# Mutating a minibinder against ribonuclease VapC

The target, ribonuclease VapC from an Acidobacteriota bacterium: MPHSTTEAAGVRYIESSALVAALLESDSDALKSLRTRGWKVTSALTIAETARAILRARATARLAADDERAAVRALRRFELRCYVVDVTDAVLARVRRPFPVEPIRTLDAVHLATTELLGEPPSLVVMVTRDTRVRENAEALGYAVE

The starting design, a 72-residue minibinder: HPFFTENAEDVNLLEEVEEEVNAIPGLSPEEKLRLFRERASRVVSPGQPFEYRGDIDPDTGELFLRPRPKER

Computed backbone of the complex, before any changes:
Amino acid sequence: MPHSTTEAAGVRYIESSALVAALLESDSDALKSLRTRGWKVTSALTIAETARAILRARATARLAADDERAAVRALRRFELRCYVVDVTDAVLARVRRPFPVEPIRTLDAVHLATTELLGEPPSLVVMVTRDTRVRENAEALGYAVE
Amino acid sequence: HPFFTENAEDVNLLEEVEEEVNAIPGLSPEEKLRLFRERASRVVSPGQPFEYRGDIDPDTGELFLRPRPKER
Repeated sequence: MPHSTTEAAGVRYIESSALVAALLESDSDALKSLRTRGWKVTSALTIAETARAILRARATARLAADDERAAVRALRRFELRCYVVDVTDAVLARVRRPFPVEPIRTLDAVHLATTELLGEPPSLVVMVTRDTRVRENAEALGYAVE
Repeated sequence: HPFFTENAEDVNLLEEVEEEVNAIPGLSPEEKLRLFRERASRVVSPGQPFEYRGDIDPDTGELFLRPRPKER
């Protein structure tokens, strides 16, 4: 039992709120979830949303310049290590239909649609998120949540 | 078509190799890549449908895995 006796092979979708928590909010559990082994998947929207969160934190003086540069480097490292899925017409078409727990924001629906359209067995997918409505919908769709 | 789930175990094994190589002190970036390729070839299934060769972060010199489906 050399390495991962308790871990299942699977997909780990990293949703924007978890990435922001890990990079900007000192959330050590989110950092741990980002480092957990598995195929890391996210949306191109996640990269944009996190970059905007960094810009906002700097503009509102919640980040010093050195901390902003460190966050930008960490986002780049995450993007390079993750499979980044485009926001396709198929994703946007799915966004226009309801999810199990409404209302949700359009951007939350993008993350849920992107995950659903991967076509993976839900029992082998983990959504990593800090957003309550994303969590509730992920659970209703059959995903594990961290 | 559960592409990611079917290949996730190989990605897990490759991430273990990545961590092992990065833990070895004193390796140059070139040595890290060579060692990664050697060890990775022993753990992944033949003919896998994804890229796994590893890359070097130009800012830190750290080896990192960039798994991507070969078909785009």

The site combines hydrophobic side chains, including the target's V11, W39, V41, L80 and Y83, with charged ones such as R37, K40, R77, R81 and E120. The binder meets it with its first helix and two strands. All structures here are computer models, and every effect on binding is predicted from them rather than measured.

## 1. F4L + E16G

The variant F4L + E16G is expected to hurt binding severely. In the binder's first helix, F4 lies against the target's V11, W39, V41, Y83, L118 and E120, while E16 hydrogen-bonds to the target's H3 and touches R37. Leucine offers less surface, and glycine removes a side chain and tends to destabilize helices. The variant cannot be placed reliably on the target.

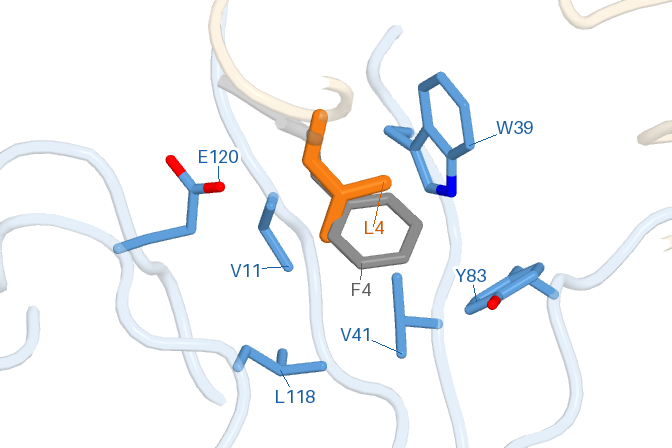
F4L near the target's V11, W39, V41 and Y83, with the old side chain gray, the new one orange and target residues blue. Each close-up shows one of several predicted models, with close polar atoms joined by dashes; the description keeps to bonds found in a majority of the models.

## 2. F4L + E9K + F64L

A large loss is expected from F4L + E9K + F64L. Besides shrinking F4, this variant removes the ring of F64, which rests on the target's L80 and R81 from the binder's second strand. It also reverses the charge of E9, which only grazes the target's A9. No dependable binding mode emerges, perhaps because both ring contacts suffer together.

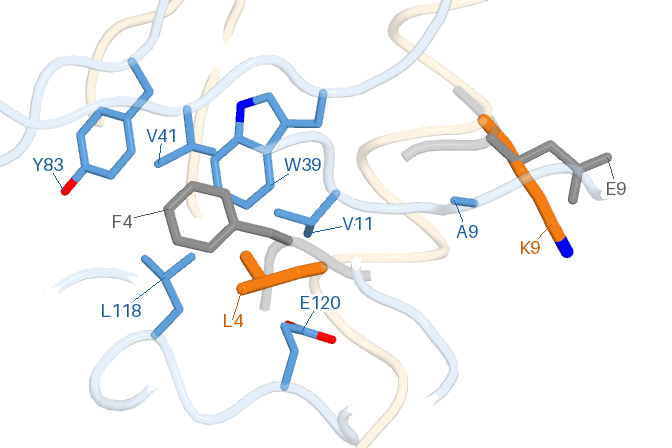
F4L and E9K with the target's A9, V11, W39 and Y83.

## 3. N12Y + E16L + F50R

Together, N12Y + E16L + F50R are expected to hurt. The binder's N12 hydrogen-bonds to the backbone of the target's G38, and F50, in the first strand, leans on the target's W39. The mutations replace that amide with a ring, remove E16's hydrogen-bonding group and put a charge in place of F50. The binder's placement becomes uncertain, and their effects cannot be separated.

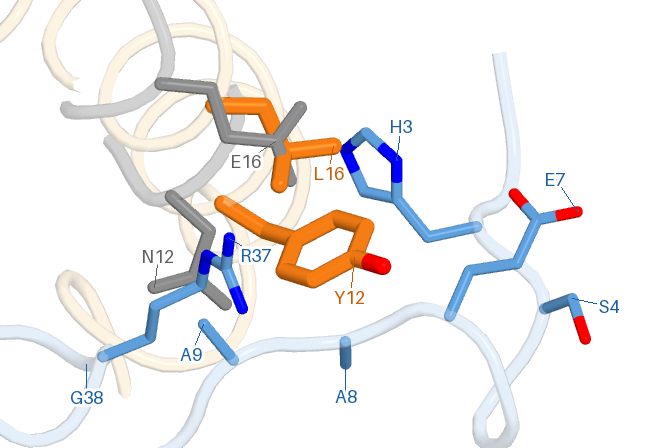
N12Y and E16L near the target's H3, R37 and G38.

## 4. E18M + R66L

E18M + R66L is also expected to hurt. The binder's helical E18 only brushes the target's R81, while R66, in the second strand, lies along the target's L80. Leucine might seem a natural partner for L80, but it lacks arginine's reach and polar tip. With no trustworthy model of the complex, either mutation could be responsible.

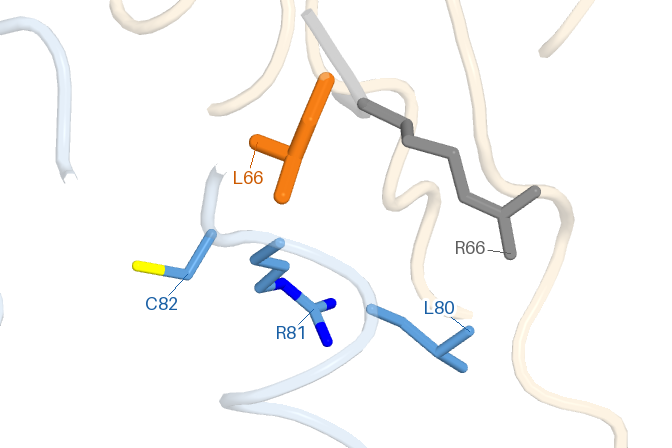
R66L beside the target's L80, R81 and C82, with the variant overlaid on the earlier design's pose.

## 5. F4L

On its own, F4L is expected to hurt, though less than in variants 1 and 2. This mutation suffices to leave the binding mode unresolved. Hydrophobicity alone therefore seems insufficient: a flat ring probably fills the space among the target's V11, W39, V41 and Y83 better than a smaller, branched side chain.

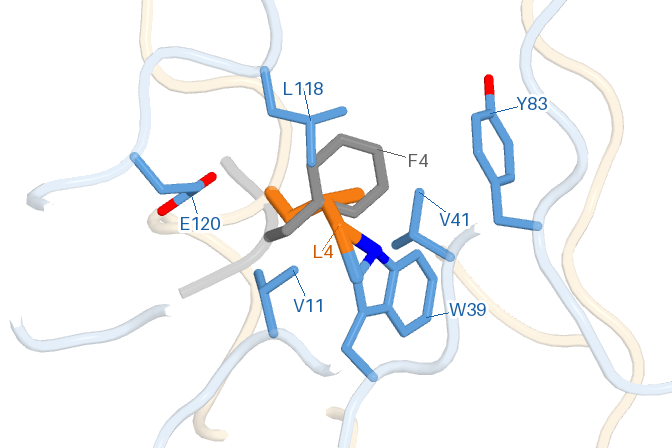
F4L among the target's V11, W39, V41, Y83, L118 and E120.

## 6. E16K

The charge reversal E16K is expected to hurt. It replaces the binder's hydrogen-bond partner for the target's H3 and brings a positive charge near the target's R37. Repulsion is a plausible cause, although the new placement is too uncertain to confirm it.

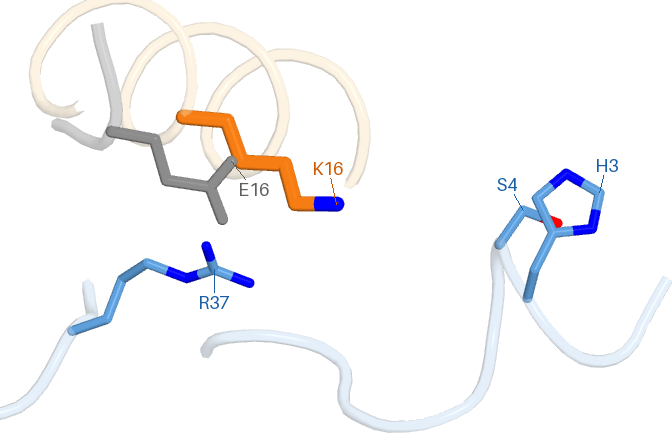
E16K near the target's H3, S4 and R37.

## 7. E15N

E15N is expected to help. The binder's E15 forms a salt bridge with the target's K40, whereas the shorter, neutral asparagine rests against the target's R37 and hydrogen-bonds to the G38 backbone. Elsewhere, the binder's V11 now touches the target's G38, and its D57 and E62 gain salt bridges to the target's R77 and R35, respectively.

A close fit to this loop may be worth more than the original charge pair. This variant becomes the best design so far.

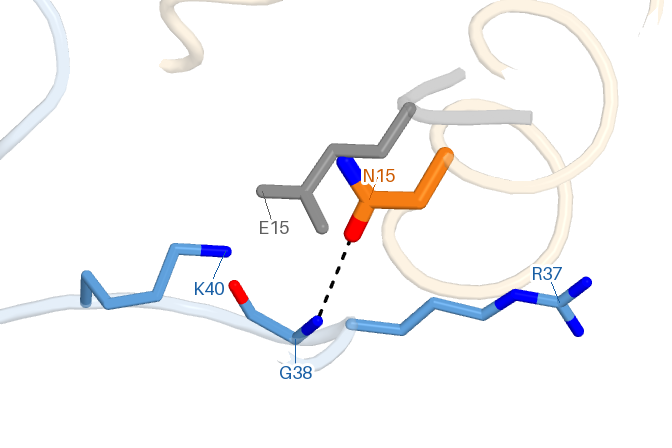
E15N with the target's R37, G38 and K40.

## 8. V11I + N12L + N15H

The helix mutations V11I + N12L + N15H are expected to hurt. The binder's V11 loses its hold on the target's G38 and W39, positions 12 and 15 both lose their hydrogen bonds to G38, and H15 only skims the loop. The binder's F4 gains the target's G10 but leaves V41 and Y83. This combination appears to seat the helix less well.

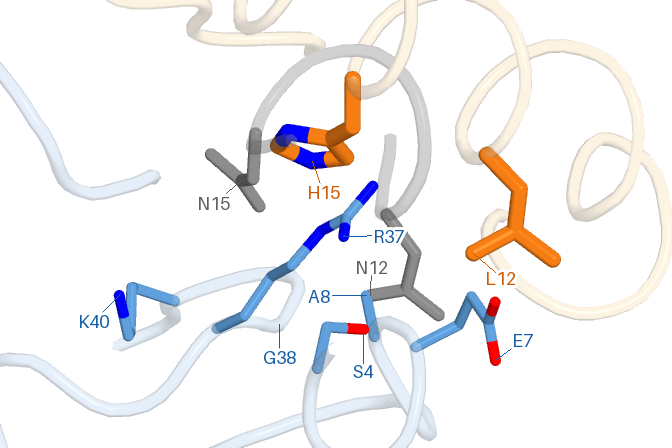
N15H and N12L near the target's R37, G38 and K40.

## 9. F4P + E9V

F4P + E9V is expected to hurt badly, and no convincing complex forms. The binder's E9 has no persistent contact, so suspicion falls on F4P, though it is not isolated. Proline removes the ring along with the backbone NH, which could disrupt the hydrogen bond to the target's E120.

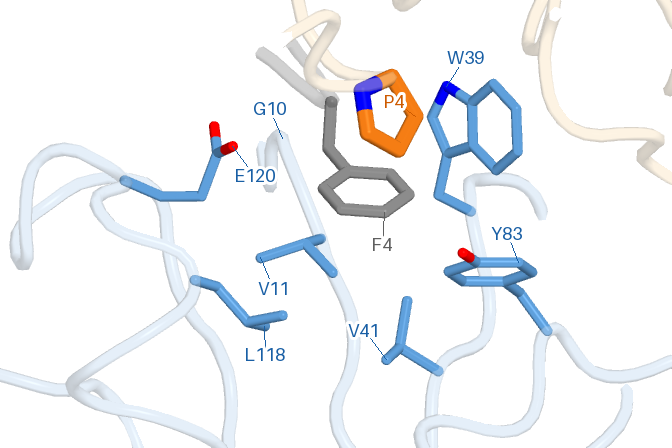
F4P near the target's W39, Y83 and E120, with the variant superimposed on the earlier design's pose.

## 10. E9H + F50I + P69L

For E9H + F50I + P69L, the expected harm is large. The binder's E9 makes no lasting contact, but F50 touches the target's W39, and P69, in the second strand, touches both W39 and Y83. Flat rings and proline often stack well on aromatic faces, and branched replacements may fit less neatly. The variant has no reliable placement in which to check this.

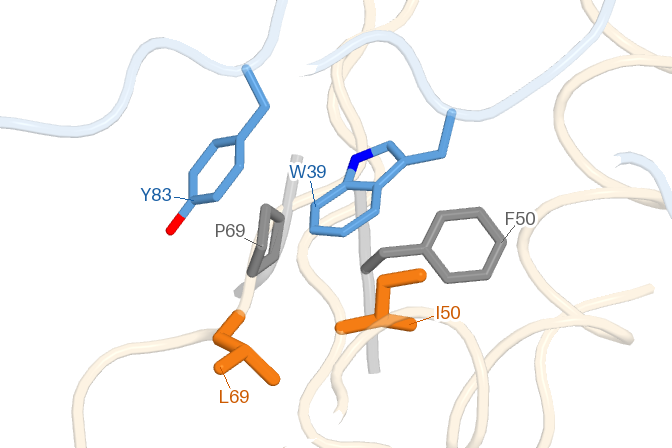
P69L and F50I beside the target's W39 and Y83.

## 11. F3M + F64L + R68H

The combination F3M + F64L + R68H is expected to hurt greatly. It takes the binder's F3 ring away from the target's W39 and its F64 ring away from L80 and R81. It also shortens the binder's R68, which hydrogen-bonds to the backbone of the target's L80 and C82. The binding mode becomes unclear, and any of these changes could contribute.

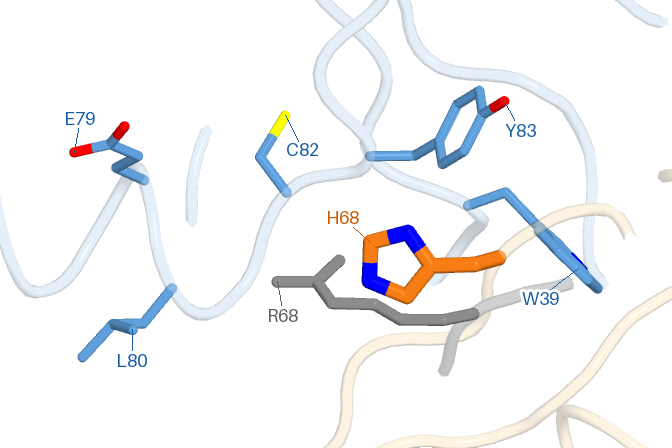
R68H near the target's L80, C82 and Y83.

## 12. T5S + N12F

T5S + N12F is expected to help. At binder position 5, serine keeps threonine's backbone and side-chain hydrogen bonds to the target's E120 but gives up contact with L124. At position 12, the hydrogen bond to the target's G38 gives way to a ring against R37, while the binder's N7 loses touch with the target's W39.

Aromatic rings can pair well with arginine, which may explain the gain, but neither mutation is tested alone. Both join E15N in the best design so far.

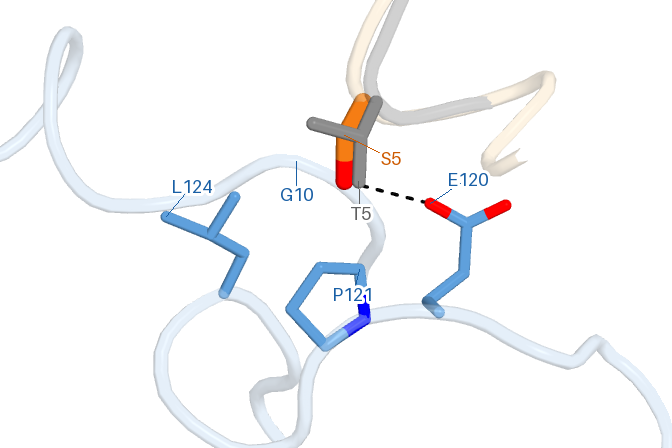
T5S with the target's G10, E120, P121 and L124.

## 13. F64Q

F64Q alone is expected to hurt severely. A flexible, polar side chain replaces the binder's ring against the target's L80 and R81, and the binder no longer docks convincingly. The ring probably covers both the leucine and the arginine's hydrocarbon stem. That reading also fits the variants containing F64L.

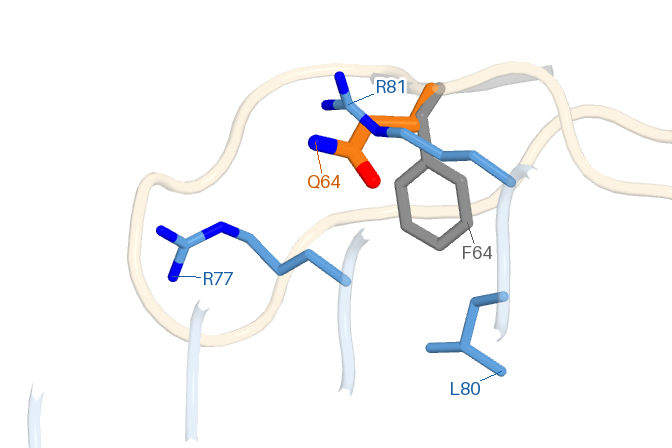
F64Q near the target's R77, L80 and R81, with the variant laid over the earlier design's pose.

## 14. H1M

H1M is expected to make little difference. Neither histidine nor methionine keeps a contact with the target from the binder's N-terminal loop. The best design so far is unchanged.

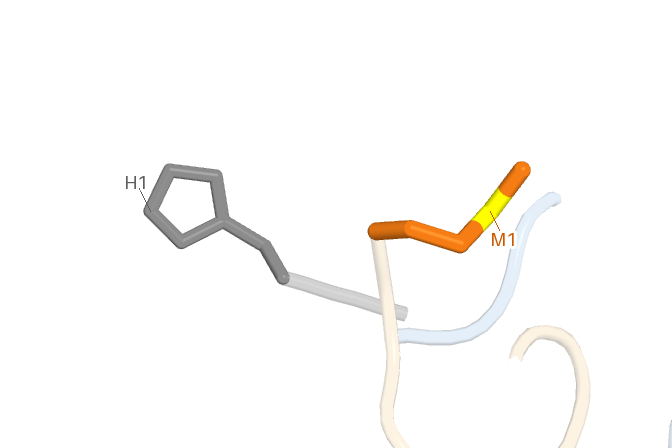
H1M, with no target residue close enough to be drawn.

## 15. L65V

The conservative mutation L65V is expected to hurt greatly. In the binder's second strand, L65 only grazes the target's R81, and valine makes no stable contact. Yet the binder shifts: its F4 leaves the target's V41 and Y83 for G10 and L124, and its S5 replaces P2 against the target's P121. The small local loss does not explain this, so L65 may support the binder's own fold.

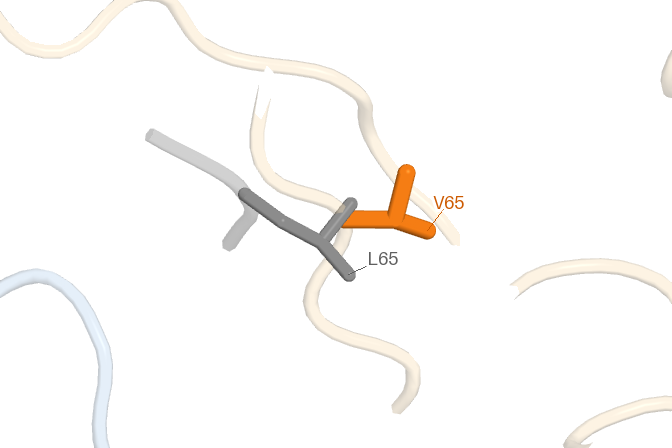
L65V, with no target residue near enough to be shown.

## 16. F4N + E19A + E62W

Severe harm is expected from F4N + E19A + E62W. A small polar group replaces the binder's F4 ring in hydrophobic surroundings. The mutations also remove the acids behind E19's salt bridge to the target's R37 and E62's bridges to R35 and R81. Each loss could matter, and the model finds no dependable placement.

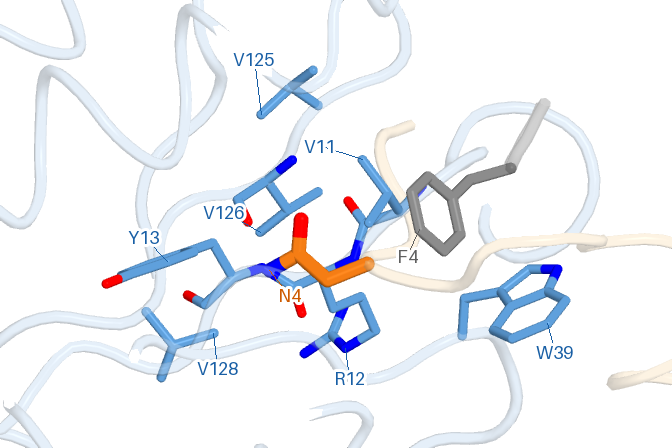
F4N near the target's V11, R12, Y13 and W39, with the variant overlaid on the earlier design's pose.

## 17. H1M + P2S + P67V

H1M + P2S + P67V is expected to help. The binder's P2 rests on the target's E120 and P121, whereas serine leaves P121 and adds a hydrogen bond to E120. In the second strand, V67 touches the target's W39 as proline does. The binder's M1 stays free, and its D59 loses a contact with the target's R73.

Since H1M alone changes little, the new hydrogen bond or valine's preference for strands may account for the gain. All three mutations enter the best design so far.

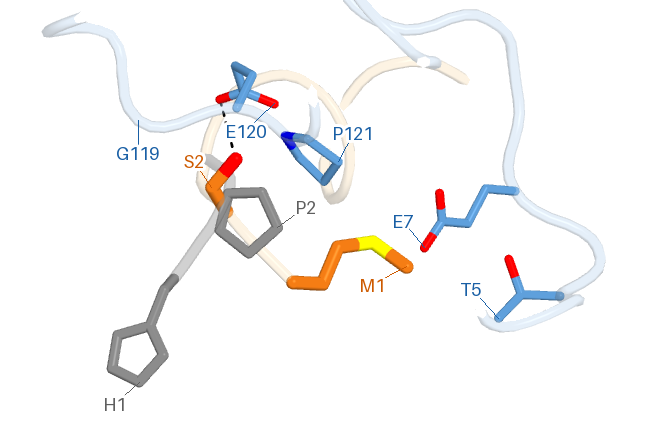
P2S and H1M near the target's G119, E120 and P121.

## 18. F4W + E16I

F4W + E16I is expected to hurt. The binder's W4 keeps phenylalanine's neighbors and its backbone hydrogen bonds to the target's W39 and E120, while I16 still touches the target's R37. The contacts thus offer no explanation. Tryptophan may be too bulky, or the acid near R37 may be missed.

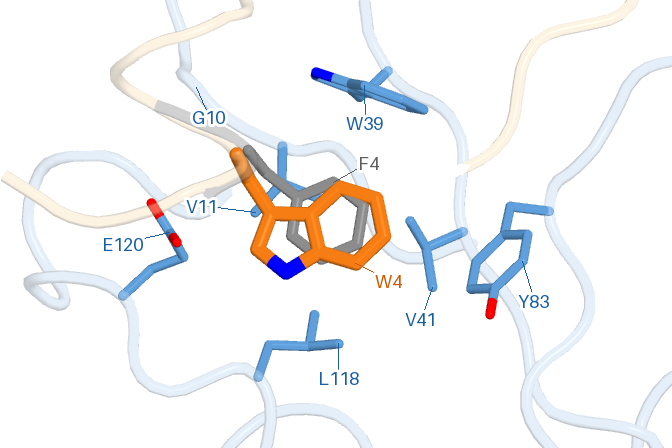
F4W among the target's V11, W39, V41, Y83 and E120.

## 19. R68Q

R68Q is expected to leave binding about the same. The binder's R68 now lies on the target's Y83, and glutamine only brushes Y83 and W39. Meanwhile, the binder's D59 regains contact with the target's R73. Arginine seems dispensable here, but the mutation offers no clear gain and is not kept.

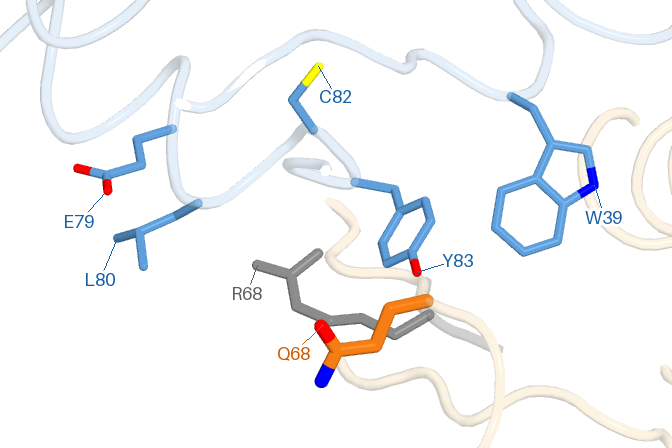
R68Q near the target's W39, L80 and Y83.

## What this target wants from a binder

Variant 17 is the best overall, carrying H1M + P2S + T5S + N12F + E15N + P67V. Its interface is modelled with confidence, and it is predicted to bind far better than the starting design.

The final sequence: MSFFSENAEDVFLLNEVEEEVNAIPGLSPEEKLRLFRERASRVVSPGQPFEYRGDIDPDTGELFLRVRPKER

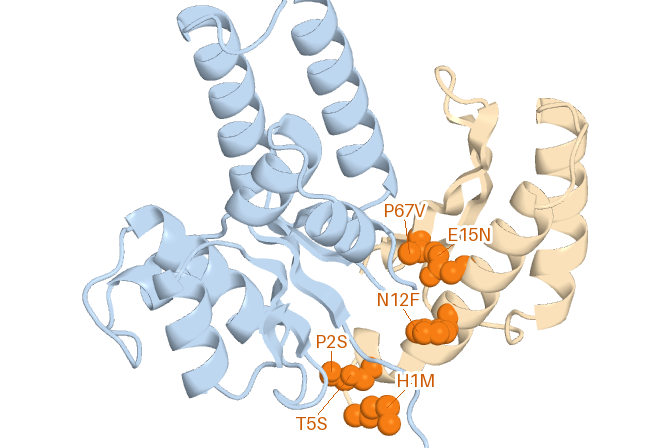
The final complex, with the target pale blue, the binder pale orange and side chains that differ from the start as orange spheres.

The predictions favor phenylalanine at binder position 4, among the target's V11, W39, V41 and Y83, and at position 64, against the target's L80 and R81. Single mutations support both choices. The binder's F3, V11, F50, V67 and P69 add nonpolar contacts around the target's W39, though their individual worth is untested.

Around these contacts, the favored design presents small hydroxyl side chains at binder positions 2 and 5 to the target's E120. An aromatic residue at 12 and asparagine at 15 meet the target's R37–G38 loop. The binder's acidic E16, E19, D57, D59 and E62 face the target's arginines.

The predictions argue against smaller or polar replacements for F4 and F64, a positive charge at binder position 16, and shortening L65 to valine despite its slight contact. Binder positions 1 and 68 appear more tolerant.